A nanobody interface on the ascorbate-specific EIIA component

The target is the ascorbate-specific PTS system EIIA component from Atopobiaceae, possibly one domain of it: MADSQKFAFQDMLKVENIQILDSVQDWREGVRVSLDPLVKGGYAEQRYADNVVKDIESVGPYVVLTDDIALIHARPEEGAIKTQMGLLLLRKPVQFEGSDSCVTLLFALSAEDPNSHVDAIKVLATFCMDESKVARLKESETPEEIYHLLIAESEATDRAGESVLSASE
The binder is a nanobody, numbered sequentially along the chain shown, and it starts as: EVQLVESGGGLVQAGGSLRLSCAASGSTFSILIAGWYRQAPGKQRVVVASIFGEDDTLYSNSVKGRFTISRDNAKNTVYLQMNSLKPEDTAVYYCWLLDRRFFFYWGQGTQVTVSS

This is the structural model for those sequences.
């Protein structure tokens, strides 16, 4: 198996950006905590988290993708510095104002440009399509376990365009 | 603003086909990502198909090989061709879009019922 795909994810997702917590006080804390490793790592400005909170308050919970998953992000001009992802797994879900969904997986994203957002969302889509993959993430006990699951999924996603289409003869 | 209108749902016998459409109206200039999710009674919402850019698609294992997502940029419309339908495909189907301004939009949903 070639290692070139793992190099790409080492540039975008790092184990130090993955956190597991029992709970947060509310969705605002969830947003800030999920982004904290990206801010401390220099991938996003401090104001980026504030801007995500303000955007949600202004237009509603656009970050909630499915029942379990949110993508915590804002526009690049709102404080993104370099492309990077993080993840906050909550043992007890948090509810965003204006959404019926209770979220346990808060993916954090800082992206320099619109294409970086597309790439990140493509990986997230594979989890939104498969409840068993979500359950496996939620059962993880360490950030390292989560990291390996995400890297494995990224490698599978790179092969998602692989056609097993039958030239049926 | 942007409004999404799904159509094409209905009642069909197992083995049949339906084509769902999701027309975006308003001032949507650039769709980055589009997709369909479904929710059956008492079940969680799941994404069944997504399209990234023009031709980069992903499908859930439950629909791969049977469903095809496509888009028509001139009409701001996303389609879901559903073939070989099964009773377990019965659900409300919702389209969703991510535009270039990083806003997600969801439709009101269309009911698909597959009888055995």
């Amino acid at each position: 198996m070639a290692d070139s795909q793992k190099f790409a994810f080492q540039d975008m997702l790092k184990v130090e950006n993955i956190q597991i917590l029992d709970s947060v006080q509310d969705w605002r804390e969830g947003v800030r905590v999920s982004l904290d490793p990206l801010v401390k790592g220099g991938y996003a400005e401090q104001r980026y988290a504030d801007n995500v909170v303000k955007d949600i308050e202004s237009v509603g919970p656009y970050v909630v993708l499915t029942d379990d998953i949110a993508l915590i992000h804002a526009r690049p001009e709102e404080g993104a510095i370099k492309t990077q992802m993080g993840l906050l797994l909550l043992r007890k879900p948090v509810q965003f104002e204006g959404s019926d969904s209770c979220v346990t997986l808060l993916f954090a994203l800082s992206a320099e440009d619109p294409n970086s957002h597309v790439d990140a969302i493509k990986v997230l889509a594979t989890f939104c399509m498969d409840e068993s993959k979500v359950a496996r993430l939620k059962e993880s006990e360490t950030p390292e376990e989560i990291y390996h699951l995400l890297i494995a999924e990224s490698e599978a996603t790179d092969r998602a365009g692989e056609s097993v289409l039958s030239a049926s003869e | 603003e942007v409004q999404l209108v799904e159509s094409g749902g209905g009642l069909v016998q197992a083995g049949g086909s339906l084509r769902l459409s999701c027309a975006a109206s308003g001032s949507t200039f650039s769709i980055l990502i589009a997709g369909w999710y479904r929710q059956a009674p008492g079940k969680q919402r799941v994404v069944v198909a997504s399209i990234f850019g023009e031709d980069d698609t992903l499908y859930s294992n439950s629909v791969k090989g049977r469903f095809t997502i496509s888009r028509d940029n001139a009409k701001n419309t996303v389609y879901l061709q559903m073939n070989s339908l099964k009773p377990e495909d019965t659900a409300v189907y919702y389209c969703w879009l991510l535009d270039r301004r990083f806003f997600f939009y969801w439709g009101q949903g269309t009911q698909v019922t597959v009888s055995s």

Everything reported here, structures and outcomes alike, is computed; nothing has been measured.

The site on the target joins a helical face to nearby loops. The helices supply V118, I121, K122, A125, C128 and M129, a mostly apolar surface edged by a lysine. The loops supply Y62, L65, D67, H73, R75 and P76, which are more polar and carry charge. In the starting design, CDR1 residues L32 and I33 rest on target V118. CDR2 residue F52 covers V118, I121 and K122, D56 forms a salt bridge with K122, and L58 touches K122 and M129. CDR3 places F102, F103 and F104 over the loops, while framework residue R45 pairs with target D67. Each variant below is compared with the template, meaning the best design so far.

The first variant is F102K + F104W, both in CDR3. F102 lies against target P76, P114 and H117, and F104 against L65, H73 and I121. For this variant, the interface with the target is predicted to bind worse, so the template stands. K102 keeps only a backbone hydrogen bond to H73, and W104 still meets L65 and I121 but not H73. The likely cost is the apolar contact that a charged lysine gives up at 102.

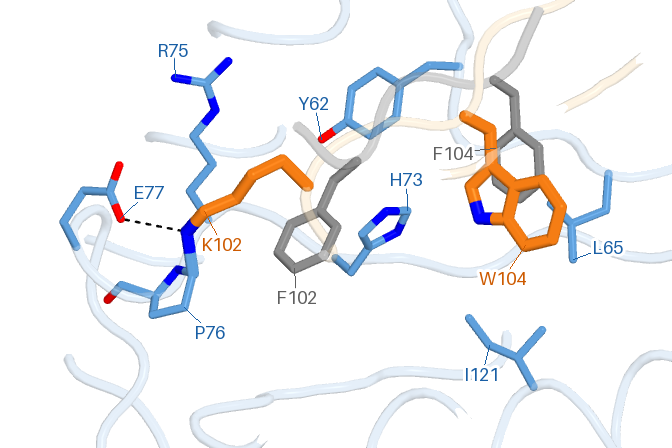
F102K + F104W near target H73, R75, P76 and I121, with the old side chains gray, the new ones orange and the target's residues blue. These views use one predicted model apiece and draw its polar contacts as dashes; the text follows the consensus of the predictions, so the two can differ.

The next variant, F52W + F103W, enlarges one aromatic residue in CDR2 and one in CDR3. F52 touches target V118, I121 and K122; F103 touches V59 and R75. Predicted binding by this variant trails that of the template by a wide margin, and the template is kept. The model does not settle on a reliable placement, so the new contacts cannot be read. Tryptophan's extra bulk may be hard to fit, but the contacts do not show which change matters.

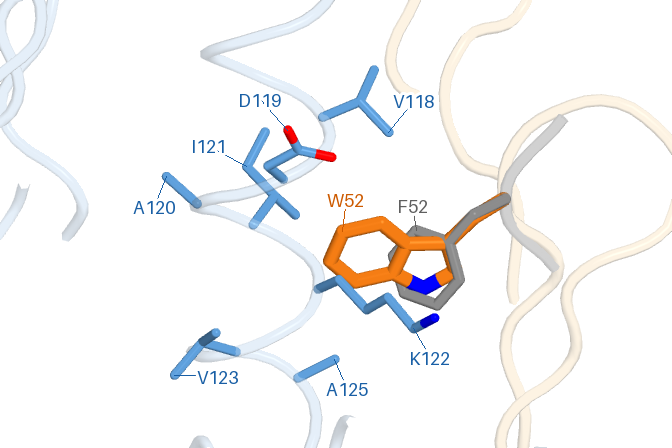
F52W, laid onto the earlier design's pose, near target V118, I121, K122 and A125.

F102E + F103R puts two charged residues where CDR3 has aromatic ones. In the template, F102 still lies against target P76, P114 and H117, and F103 against V59 and R75. The pair likely favors complex formation, by the model's estimate, and both changes enter the template. E102 now contacts R75 and hydrogen-bonds to H117. R103 contacts D55 and Y62 and forms a salt bridge with D55, although it also sits near the like charge of R75. Opposite charges meeting at the target's loops probably help, but the two changes are not separated.

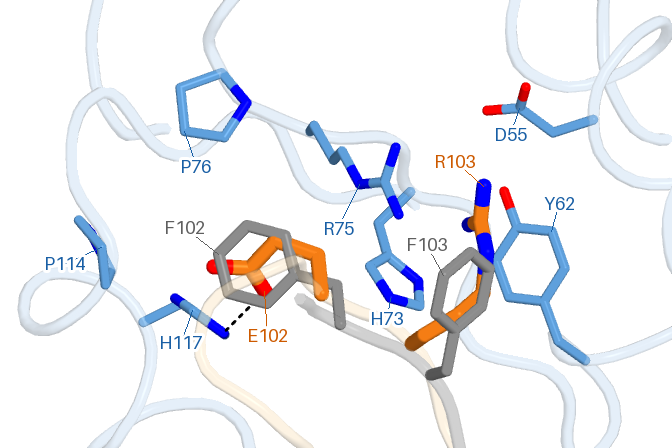
F102E + F103R near target D55, Y62, R75 and H117.

Y59P + F104Y follows, in CDR2 and CDR3. Y59 only grazes target M129, while F104 lies against L65 and H73. Within the binding region, the pair is predicted to have a neutral influence on binding, and the template does not change. The pose shifts: P59 makes a backbone hydrogen bond to T66, Y104 moves to V59 and Y62, and the unchanged binder residue Y37 gains hydrogen bonds to the backbone of P61 and V64. Contacts from L32 to P114 and from I33 to V118 disappear, so gains and losses may simply offset.

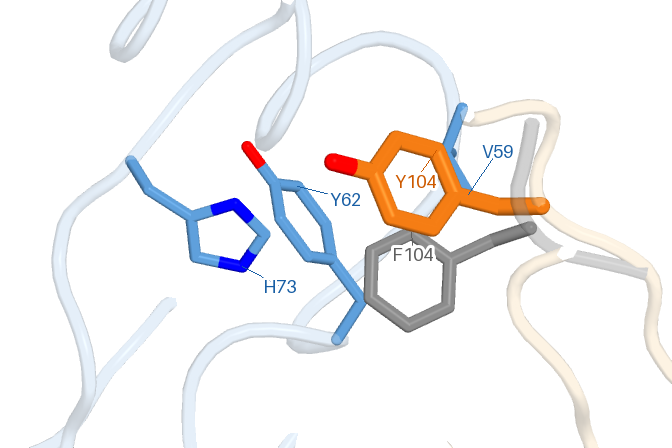
F104Y near target V59, Y62 and H73, with the old binder laid onto the new pose.

L32R + L58T changes a leucine in CDR1 and another in CDR2. L32 touches target P114 and V118; L58 touches K122 and M129. Evaluated for its effect on binding, the pair receives a strongly unfavorable predicted call, and the template stays. R32 keeps P114 but loses V118, and T58 keeps M129 but loses K122. Swapping apolar side chains for a charged one and a smaller polar one probably weakens the fit to this face.

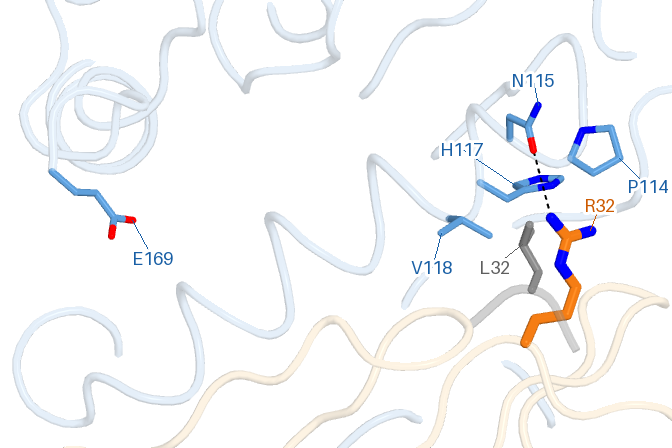
L32R near target P114, H117 and V118.

F52G + F104D removes an aromatic ring from CDR2 and another from CDR3. F52 covers target V118, I121, K122 and A125, and F104 covers L65 and H73. The variant's affinity probably sinks far below that of the template, which is retained. No trustworthy placement emerges, so there are no new contacts to interpret. Losing both rings is a plausible cause, with no way to divide the blame.

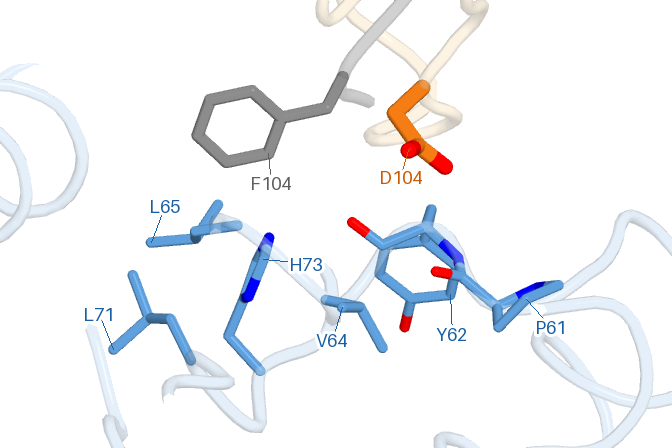
F104D near target Y62, L65, L71 and H73.

F52Y + L58Y places two tyrosines in CDR2. The residues replaced are F52, against target V118, I121, K122 and A125, and L58, against K122 and M129. For this variant, the interface is predicted to bind much worse, and the template is unchanged. The placement is again unreliable, and the contacts offer no explanation. Added polarity at either position, or added bulk at 58, could be at fault.

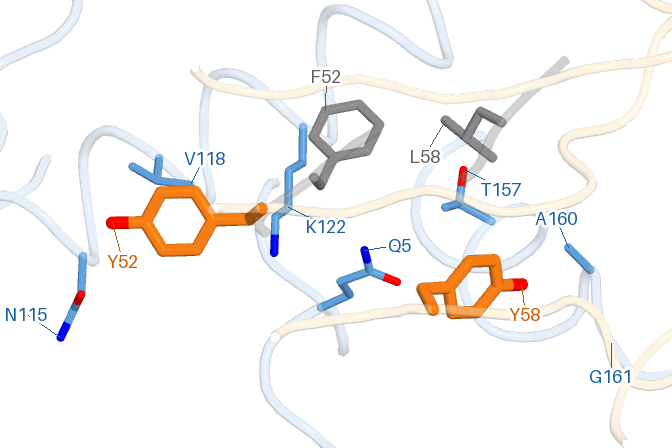
F52Y + L58Y near target V118, K122 and T157.

S50L + R101E + E102Q spans CDR2 and CDR3. S50 barely reaches target A125 and M129, R101 makes a backbone hydrogen bond to R75, and E102 contacts R75 and hydrogen-bonds to H117. Predicted binding by this variant trails that of the template, which is kept. L50 only skims A125. Q102 keeps the hydrogen bond to H117 and adds contact with P76, but E101 merely grazes R75. The lost backbone bond at 101 may contribute; so may R45's lost hydrogen bond to target S101.

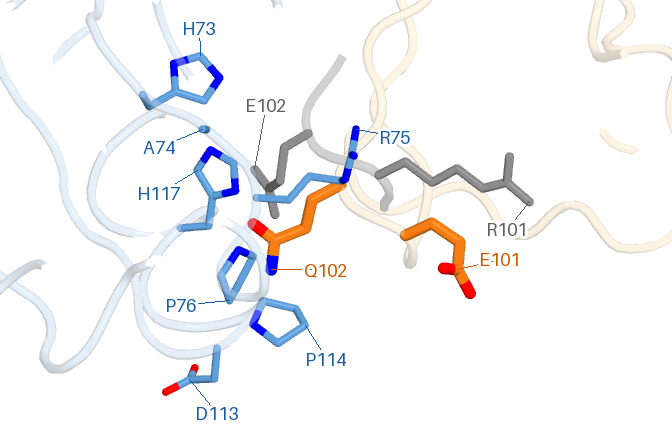
R101E + E102Q near target R75, P76, P114 and H117.

F29G + I33V + L98F alters two CDR1 positions and one in CDR3. F29 has no lasting contact with the target, I33 lies against V118 and I121, and L98 only brushes H117 and I121. The combination likely favors complex formation, again as a prediction, and all three changes join the template. V33 keeps V118 alone, G29 remains without contact, and F98 now sits firmly against H117 and I121. The larger aromatic side chain at 98 is a reasonable source of the gain, though it is not tested by itself.

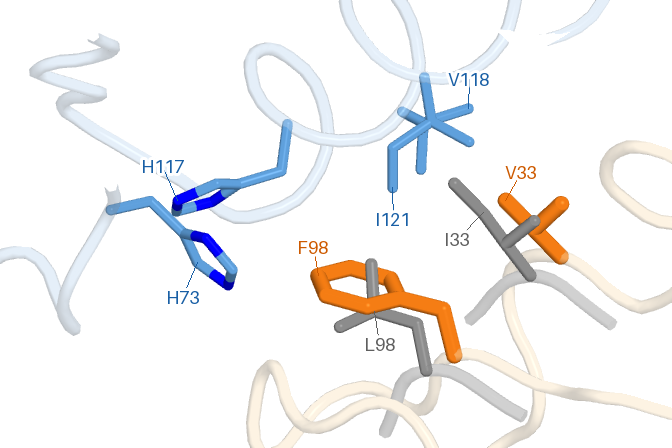
I33V + L98F near target H117, V118 and I121.

L32V + D56F + L58D changes CDR1 once and CDR2 twice. L32 touches target P114 and V118, D56 forms its salt bridge with K122, and L58 touches K122 and M129. Within the binding region, the trio has a predicted neutral influence, and the template stands. The binder adopts a different pose: V32 meets L65, F56 lies against the target's D55, V59, Y62, A74 and R75, and D58 contacts R75 while sitting near the like charge of E77. F56's broad new contact may offset the lost salt bridge.

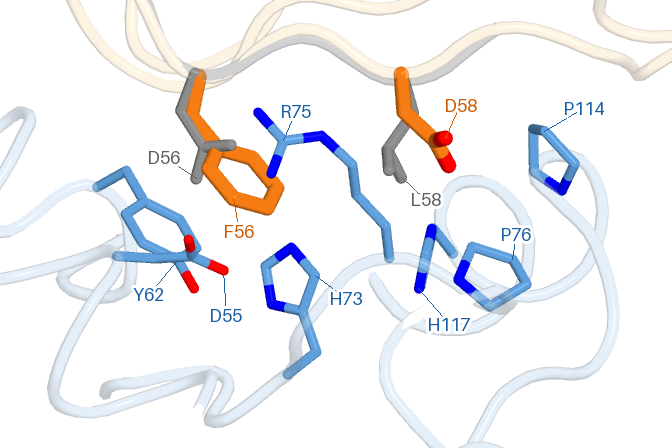
D56F + L58D near target D55, Y62, R75 and P76, with the old binder laid onto the new pose.

R100L + R103K changes two CDR3 arginines. R100 just reaches target P114, and R103 sits near the like charge of R75. Evaluated for its effect on binding, the pair receives an unfavorable predicted call, and the template remains. Yet L100 gains H117, while K103 gains a salt bridge with the target's D55 and contact with V59 and Y62. The local contacts therefore do not explain the result. Losses elsewhere, R45's backbone hydrogen bond to D67 and E102's contact with P114, may matter.

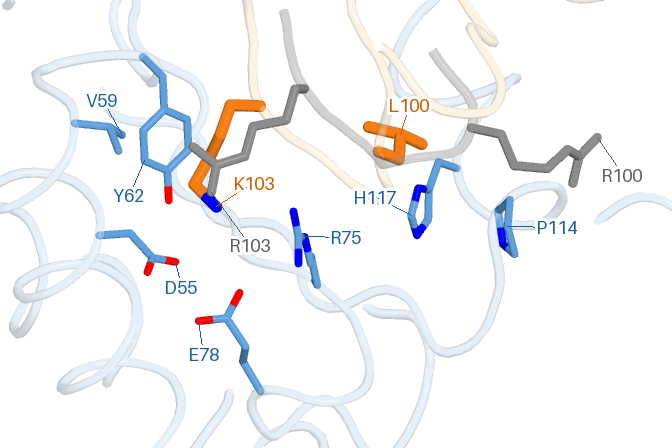
R100L + R103K near target D55, Y62, R75 and H117.

F52L + L58D + E102M touches CDR2 twice and CDR3 once. F52 lies against target I121 and K122, L58 against K122 and M129, and E102 against R75, P76, P114 and H117. The variant's affinity probably sinks far below that of the template, which is kept. The pose shifts. L52 touches only V118, D58 gains a salt bridge with K122, and M102 contacts H73 and P114, with a backbone hydrogen bond to H73. R45 loses its salt bridge with D67, so one ion pair appears as another goes, and the lost contact at 102 probably adds to the cost.

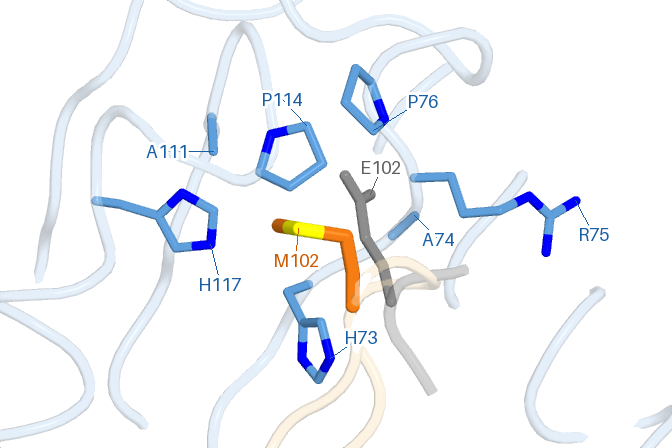
E102M near target H73, R75, P76, P114 and H117.

V33R + F52G pairs a CDR1 change with a CDR2 change. V33 rests on target V118, and F52 on I121 and K122. For this variant, the interface is predicted to bind worse, and the template stays. R33 reaches I121 and K122, G52 has no lasting contact, and E102 gains a backbone hydrogen bond to H73. An arginine brought beside a lysine is a poor match of charge, and glycine has no side chain to replace the lost ring.

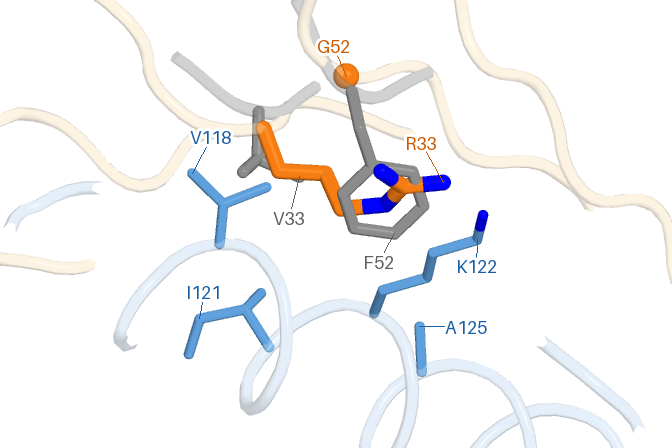
V33R + F52G near target V118, I121, K122 and A125.

D55S + D56E changes neighboring CDR2 residues. The binder's D55 has no lasting contact with the target, while D56 holds its salt bridge with K122. Predicted binding by this variant resembles that of the template, which is not replaced. S55 is equally without contact, and E56 keeps the salt bridge. Preserving the negative charge at 56 probably explains the small effect.

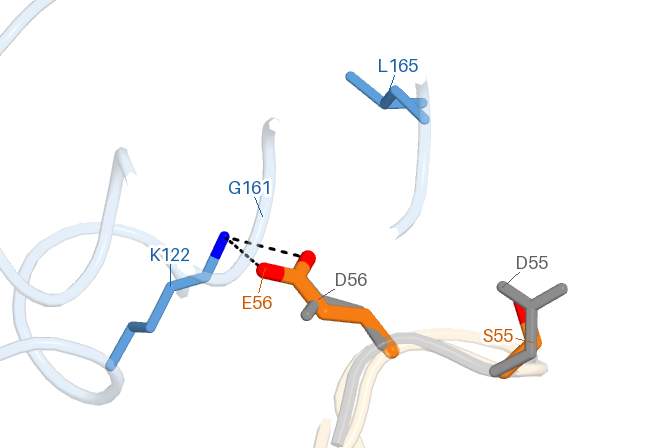
D55S + D56E near target K122, G161 and L165.

L58Y + F98V joins a CDR2 change to one in CDR3. L58 touches target K122 and M129; F98 lies against H117 and I121. The pair likely disfavors complex formation, strongly so in the prediction, and the template is retained. In a different pose, Y58 meets T126 and V98 barely reaches A125. Valine is smaller than phenylalanine, and the contact it gives up at 98 probably contributes.

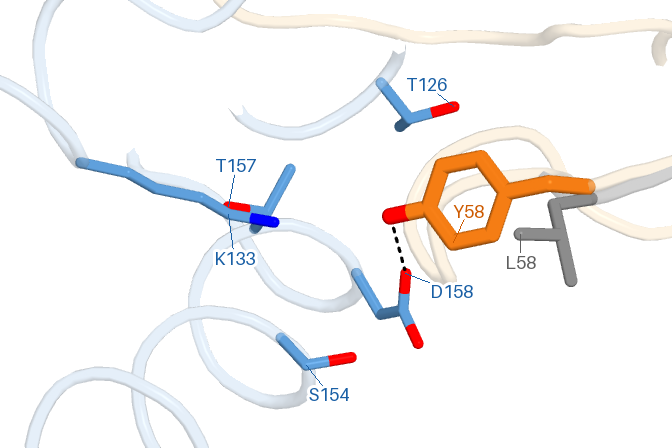
L58Y near target T126, K133, S154 and T157, with the old binder laid onto the new pose.

D99N + E102Y changes two CDR3 residues. D99 has no lasting contact with the target, and E102 lies against R75, P76, P114 and H117. Within the binding region, the pair is predicted to favor binding by a large margin, and both changes are carried into the template. N99 still has no lasting contact. Y102 keeps all four of E102's neighbors, adds D113 and makes a backbone hydrogen bond to H73. That bond also appears in weaker variants, so tyrosine's aromatic surface is the likelier source of the gain.

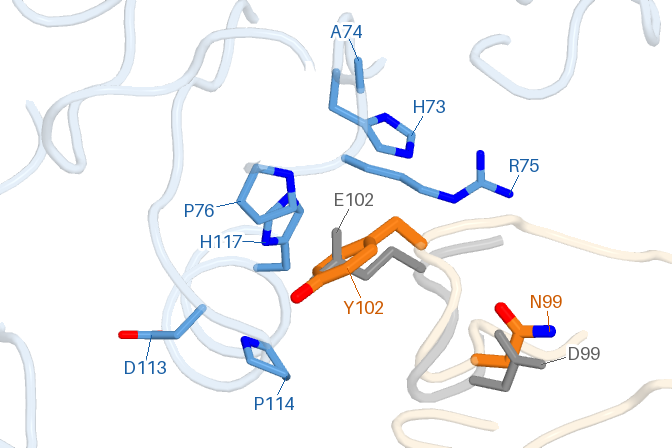
D99N + E102Y near target H73, R75, P76, D113, P114 and H117.

This last template is the overall best design, predicted to bind far better than the start: EVQLVESGGGLVQAGGSLRLSCAASGSTGSILVAGWYRQAPGKQRVVVASIFGEDDTLYSNSVKGRFTISRDNAKNTVYLQMNSLKPEDTAVYYCWLFNRRYRFYWGQGTQVTVSS

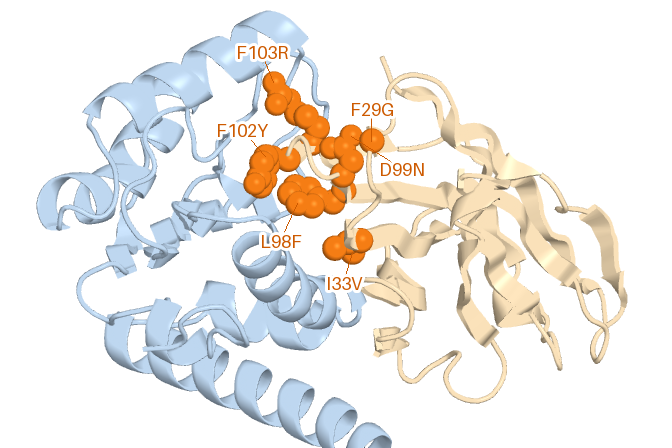
The whole complex, with the target pale blue, the binder pale orange and the side chains that differ from the start shown as orange spheres.

This target wants a binder that suits both an apolar helical face and a charged set of loops. On the helices, the predictions favor keeping phenylalanine at 52, over V118, I121 and K122: every variant that replaces it is predicted to do worse, though always alongside another change. Leucine at 58 also looks well suited. Tyrosine or threonine there appears only in much weaker variants, while aspartate appears once in a level variant with a different pose. Phenylalanine at 98 is favored over leucine or valine, and a small apolar residue at 33 over arginine.

Over the loops, position 102 seems the most responsive. Tyrosine is favored there, against R75, P76, P114 and H117; glutamate appears in an earlier gain, while lysine, glutamine and methionine appear only in weaker variants. An aromatic residue suits 104, where tyrosine accompanies a level result and aspartate a far weaker one. Arginine at 103 is favored over tryptophan or lysine, for reasons the contacts leave open.

An acid at 56 matches K122, and either aspartate or glutamate serves, though one variant manages without it by changing pose. R45 pairs with D67 and is best left able to do so. The changes to avoid are those that strip apolar bulk from the helical face or bring positive charge towards K122. Because the changes were tested in groups, each of these preferences remains an inference.